Mutating a minibinder against an ArnR1-like winged helix-turn-helix protein

The surface this binder covers is largely helical, with leucines and aromatic side chains bordered by charged residues and loops. It belongs to an ArnR1-like winged helix-turn-helix domain-containing protein from the TACK group.

Target sequence: MSSREFRPDLYVLARIIEALVNNGTMRRTRLATACGLSYDKFERYLEWMVSRGLVMIDGDGLVRLTRDGERTYEELVLWIKRYVGSLRINRI

Starting minibinder, 86 residues: MDKEFLKLAVEYAQLVKEYKKIKKKKISKKKKIKELKKILKKMIKTAKKINKFAEKNPLSLLEELIYILAQNINDKVIDHFINLAQ

Modelled complex:
């Protein structure tokens, strides 16, 4: 069963989200270039992110971070900081 | 966030940590494979519990991102997010 074959790398998701936070709305190709992604790889990430409501594509084809995407990312950062001792691999 | 999900996600992350630690051990390949199989069995069991939870309680977007992190936890990703709070 392969209903969810695409499993994004959280670091790549973070780079895309942060590019949008820093630059606002962006064209797909500029965003892919800013994140160092091949266009094929970027399109898979974009499709996934749209389906989850992290980003949206407007009528002009520009990508923007949704309000839910912004809030969720901020919450994720806080959660990671809270649990950093449990999450690190090379912790003493 | 749901407390049961959080417990399972942290457990899964800790198992992935153990898996990566065993991969770095200086032991014979035969022993390493044996230890990795034990951890993978536990990871599969925990992942099945998370999937069963998600069938009845669709994960929020935050919960999904936490599970994605747990599935491939590594210090580079953790350090990145810690530094975002500059």
């Amino acid at each position: 069963m392969s209903s969810r074959e695409f499993r994004p790398d959280l670091y790549v998701l973070a780079r895309i989200i942060e590019a949008l936070v820093n630059n606002g709305t962006m064209r797909r190709t500029r965003l892919a270039t800013a994140c160092g992604l091949s266009y094929d790889k970027f399109e898979r990430y974009l499709e996934w992110m749209v389906s989850r409501g992290l980003v949206m594509i407007d009528g002009d084809g520009l990508v923007r971070l949704t309000r839910d995407g912004e809030r969720t990312y901020e919450e994720l950062v806080l959660w990671i900081k809270r649990y950093v001792g449990s999450l690190r691999i090379n912790r003493i | 966030m749901d407390k049961e999900f959080l417990k399972l996600a942290v457990e899964y992350a800790q198992l992935v940590k153990e898996y990566k630690k065993i991969k770095k051990k200086k032991i014979s390949k035969k022993k390493k494979i044996k230890e990795l199989k034990k951890i993978l069995k536990k990871m599969i069991k925990t992942a099945k519990k998370i999937n069963k939870f998600a069938e009845k309680n669709p994960l929020s977007l935050l919960e999904e991102l936490i599970y994605i992190l747990a599935q491939n936890i590594n210090d580079k990703v953790i350090d990145h997010f810690i530094n975002l709070a500059q």

Every structure and binding outcome here is computed, and none is measured. At the start, binder helix 3 lies across target L10, W48, L76 and I80, while helix 1 reaches target W79 and Y83. Each mutant is built from, and compared with, the working design, meaning the best so far. Residues belong to the binder unless marked as the target's.

In which direction does binding move with L65P, I68E and L84A?

Prediction: Sharply downward, with no reliable bound structure. All three helix 3 residues had packed on the target. Proline probably distorts the helix over target L76, and glutamate brings charge to the nonpolar patch of target P8, L10 and W48.

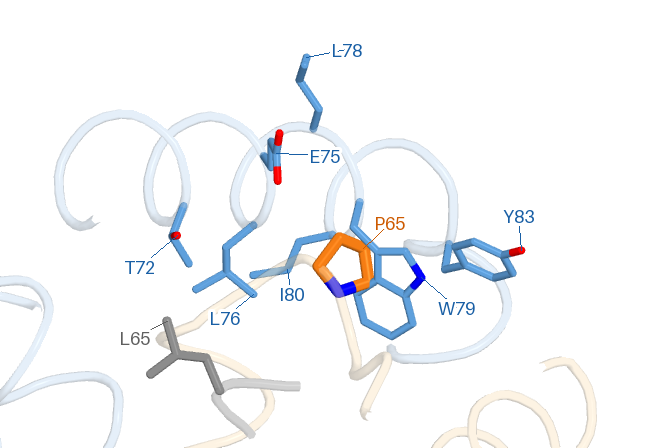
L65P laid onto the earlier pose near target L76 and W79, with the old side chain gray, the new one orange and target residues blue. Only one of the repeated predictions is pictured each time, with dashes for its possible hydrogen bonds; some don't hold up in repeat predictions, and the text doesn't count them.

Do Q71N, N72Q and I73F bring about stronger binding than the working design's?

Prediction: Yes, stronger binding results, and this becomes the working design. N72 had no stable contact, whereas Q72 hydrogen-bonds to target D9 and the target L10 backbone, and packs against target D9 and Y11. Its extra methylene plausibly supplies the reach. Position 71 still grazes target R7, and position 73 loses target L87. The binder also shifts, bringing A9, A13 and K17 against target W79, Y83 and V84, so no single mutation can take the credit.

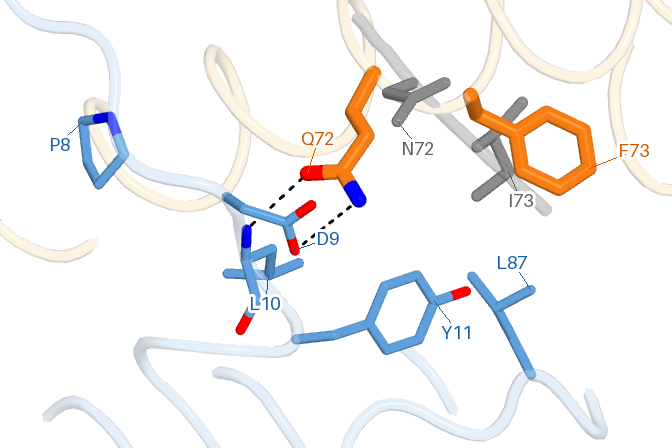
N72Q and I73F with target D9, L10, Y11 and L87.

Do L6Q, N51D and V77A hurt binding?

Prediction: Yes, they hurt it. In helix 1, L6 only brushed target W79, while Q6 hydrogen-bonds to target Y83. Positions 51 and 77 make no lasting target contact before or after. Elsewhere, I68 gains packing with target L10 and E64 loses packing with target R52. These mixed changes do not clearly explain the decline.

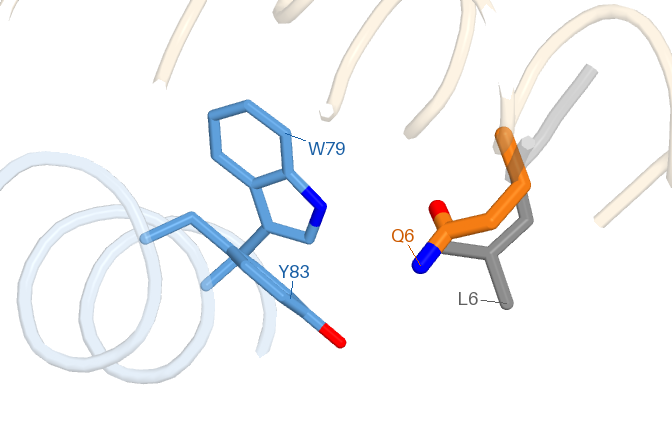
L6Q with target W79 and Y83.

Do L61N, I66Y and Q72M favor binding or disfavor it?

Prediction: They strongly disfavor it, leaving the binder's placement uncertain. Asparagine is a polar substitute for a leucine resting on target R52, L54 and T72. Tyrosine may crowd target W79, and methionine cannot reproduce the hydrogen bonds of Q72.

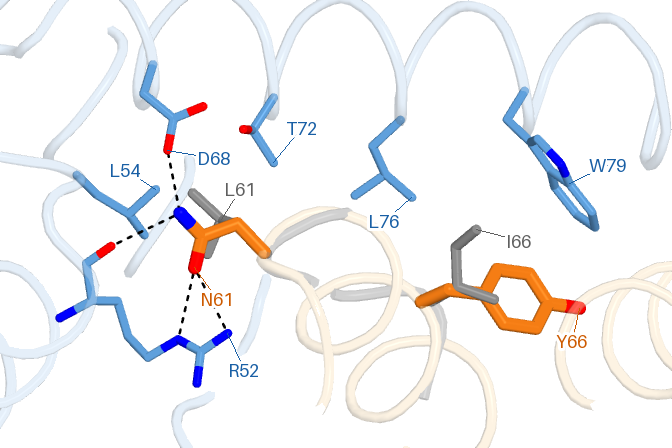
L61N and I66Y with target R52, L54, T72 and W79.

Gain, loss or no change from L6I, K17Y and E64W?

Prediction: A large loss, and no dependable complex emerges. E64 had packed on target W48 and formed a salt bridge with target R52, which tryptophan cannot make. Replacing K17, against target V84, with a rigid ring may also contribute.

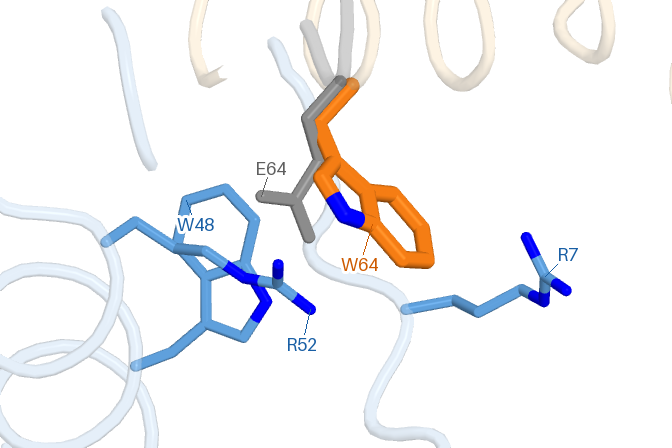
E64W with target R7, W48 and R52.

What is the expected effect of E64W, I68F and Q72T?

Prediction: Greatly diminished binding, without a trustworthy pose. The salt bridge to target R52 is again removed, threonine is probably too short to bond as Q72 does, and phenylalanine may fit poorly against target P8 and W48.

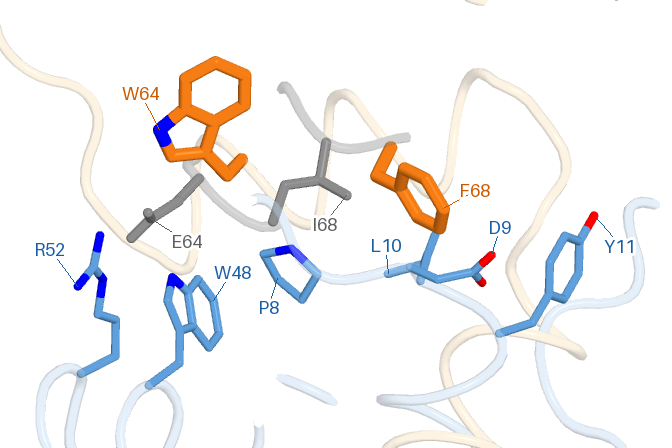
I68F and E64W laid onto the earlier pose, with target P8, W48 and R52.

Which way does binding go with L62S, I66W and L69F?

Prediction: It deteriorates greatly, and the binder has no clear seat. Serine gives up the nonpolar bulk that L62 laid on target T72, E75 and L76. The aromatics may overfill the spaces where I66 met target W79 and L69 met target L10 and I80.

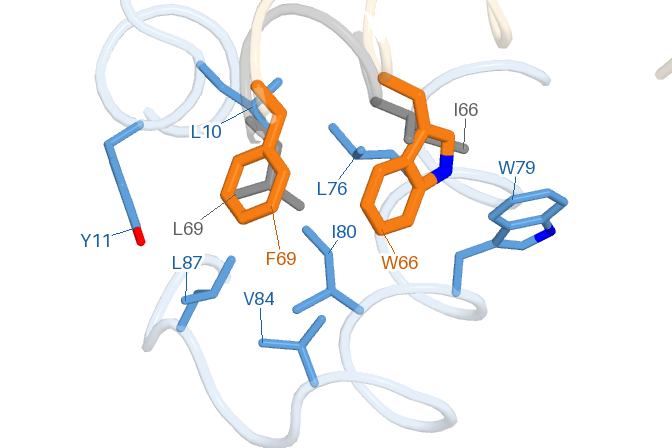
L69F and I66W with target L10, W79 and I80.

Do L61Y, N71T and F73M strengthen binding?

Prediction: No, it weakens greatly, and the bound arrangement is unresolved. Of the three original residues, only L61 packed firmly on the target, making its replacement the likeliest cause, though this mutant does not isolate it.

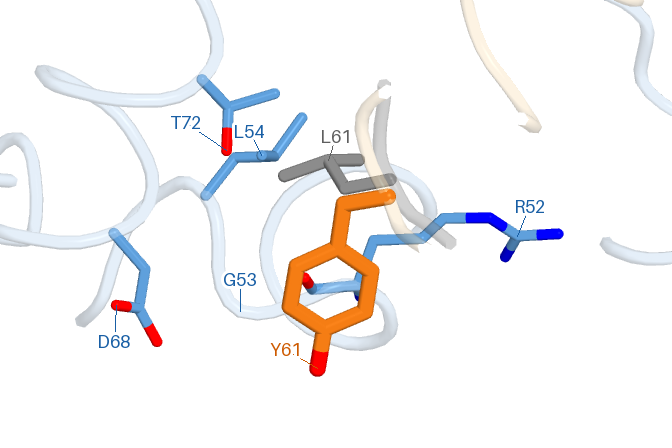
L61Y with target R52, L54 and T72.

Is binding hurt by K17M, L65D and N71D?

Prediction: Yes, badly, with no credible pose to inspect. L65 had rested on target L76. Burying an aspartate there would strip water from a charge without offering it a partner, a plausible source of the loss.

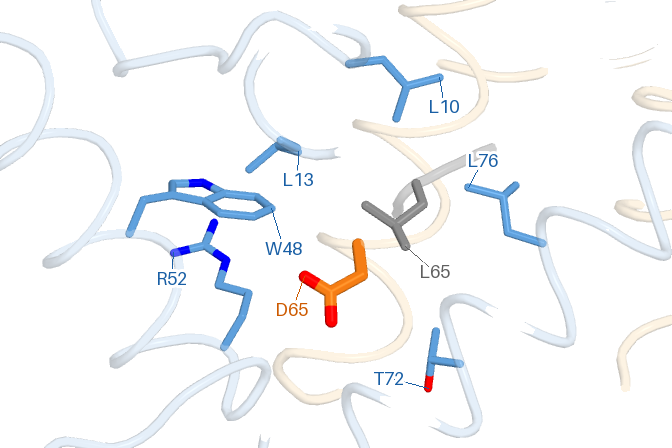
L65D laid onto the earlier pose, with target L10, L13 and L76.

Is binding favored or disfavored by K17Y, L61Q and I66W?

Prediction: Heavily disfavored, and the binder cannot be placed reliably. Glutamine puts a polar amide beside target L54, while large rings replace side chains that fitted target V84 and W79. Added bulk apparently cannot make up for the original fit.

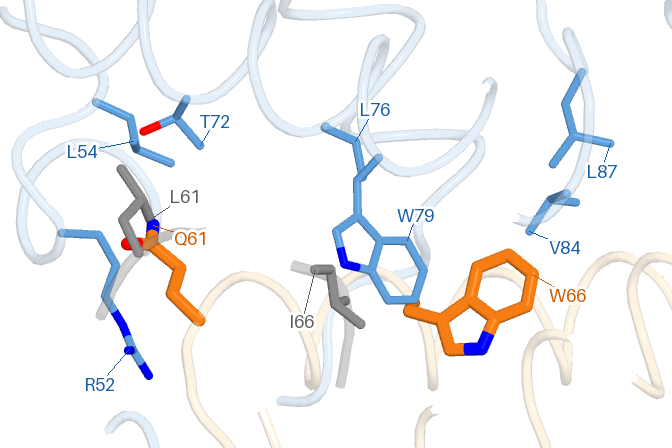
L61Q and I66W with target R52, L54, T72 and W79.

Gain, loss or no change from L6Q and V77A?

Prediction: A gain, and both mutations join the working design. Q6 now hydrogen-bonds to target W79, which leucine only skimmed; an amide suits an indole that has a polar NH. A77 stays off the target, while N71 and F73 settle against target R7 and V84. The earlier mutant with this pair differed only by N51D, so that helix 2 mutation appears harmful, for reasons no direct contact reveals.

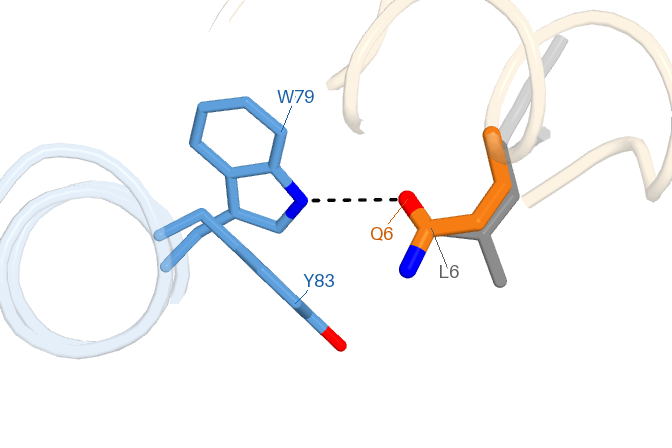
L6Q with target W79 and Y83.

What effect should be expected from K20M and K76I?

Prediction: Essentially none, so the working design stays. Position 20 gives up faint contact with target V84 and I92, and I76 gains faint contact with target Y11. Both seem too peripheral to matter much.

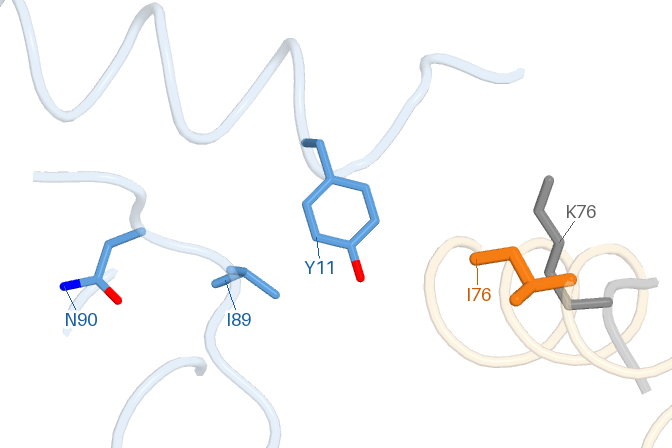
K76I with target Y11, I89 and N90.

In which direction do Q72N and F73K move binding?

Prediction: Steeply downward. The shorter N72 loses the hydrogen bonds to target D9 and L10, and K73 does not keep phenylalanine's packing on target V84. The binder shifts, with A13 gaining target W79 but K17 and N71 losing their packing. This supports the importance of glutamine's reach, although F73K may share the blame.

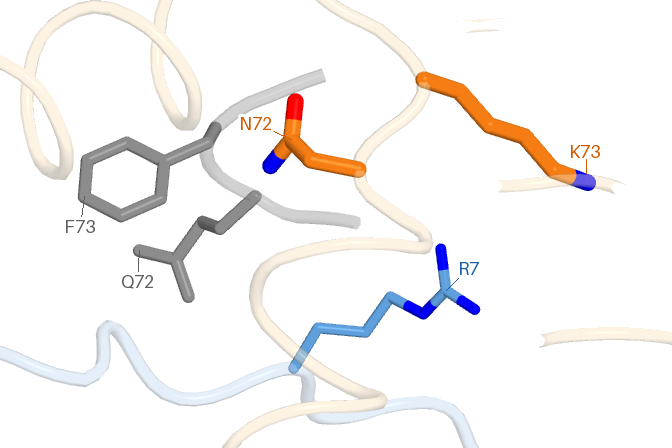
Q72N and F73K near target R7, with the old binder laid onto the new pose.

Do M1F, L65V and L69M yield stronger binding?

Prediction: No, far weaker, with no well-defined complex. M1 scarcely met the target, so suspicion falls on the leucine replacements. Valine is shorter and less suited to a helix, and flexible methionine may fill the space by target L10 and I80 less snugly. Hydrophobicity alone seems insufficient.

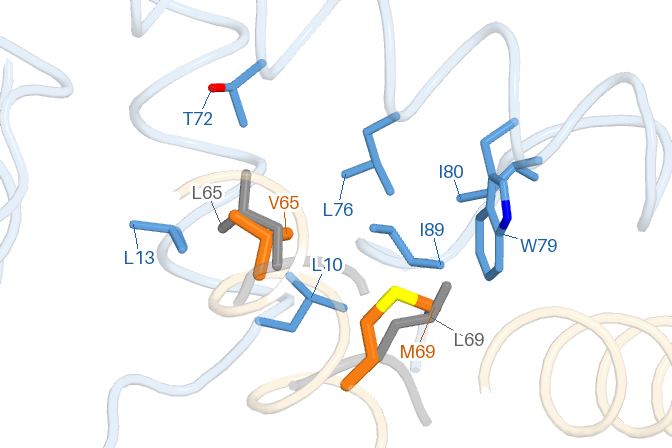
L69M and L65V with target L10, L76 and I80.

Do Q6L, K23V and L61Y harm binding?

Prediction: Yes, severely. L6 loses the hydrogen bond to target W79, and position 23 remains outside the interface. Y61 keeps target R52 and T72 but trades target L54 for D68, while target T72 passes from binder L62 to L65. The ring may disturb a fit that suits leucine.

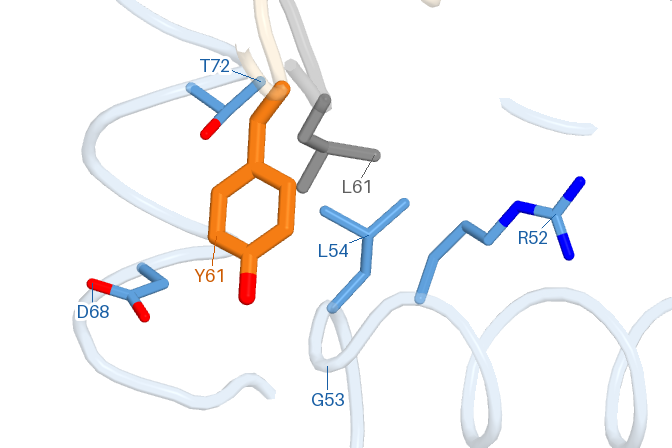
L61Y with target R52, L54, D68 and T72.

Do A13E, E55N and F73L favor or disfavor binding?

Prediction: They disfavor it. A13 sat against target Y83, whereas E13 lies on target W79 and V84, probably poor company for a charge. L73 loses target V84 and only grazes target Y11 and I92, and position 55 has no lasting contact. Meanwhile, L65 gains target L10 and L69 loses target I80.

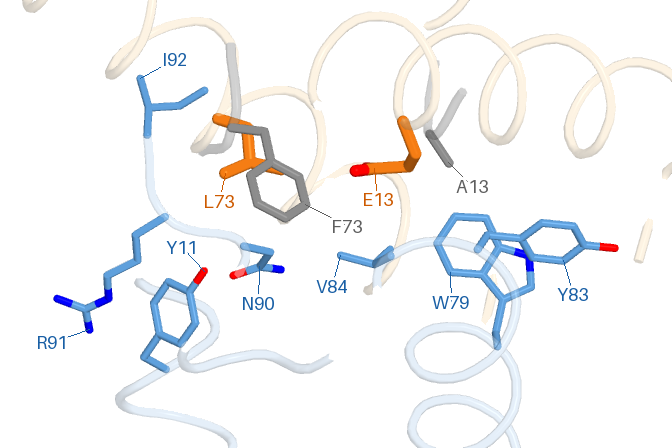
A13E and F73L with target Y11, W79, Y83 and V84.

The best design overall carries L6Q, Q71N, N72Q, I73F and V77A. It is predicted to bind far better than the start, with a confidently modelled interface.

Final sequence: MDKEFQKLAVEYAQLVKEYKKIKKKKISKKKKIKELKKILKKMIKTAKKINKFAEKNPLSLLEELIYILANQFNDKAIDHFINLAQ

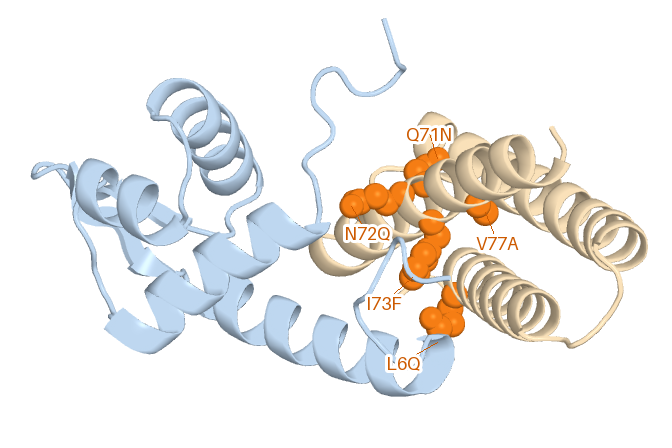
The final complex, with the target pale blue, the binder pale orange and side chains that differ from the start as orange spheres.

For this target, the predictions favor an aliphatic face on binder helix 3: L61 by target L54, L62 and L65 on target L76, I66 on target W79, I68 on target P8 and W48, and L69 on target L10 and I80. Every mutant altering this face fares far worse in the models, though each carries several mutations.

Around that core, they favor polar residues with matching partners: E64 and D75 in salt bridges with target R52 and R7, Q72 reaching target D9 and the L10 backbone, and Q6 bonding to target W79. Small A9, V10 and A13 lie against target W79 and Y83, while K17 and F73 cover target V84. The predictions argue against proline, polar groups, aromatic rings and even modest reshaping in the aliphatic core, and against removing the charge at 64, shortening Q72, or placing an acid at 13 or 51.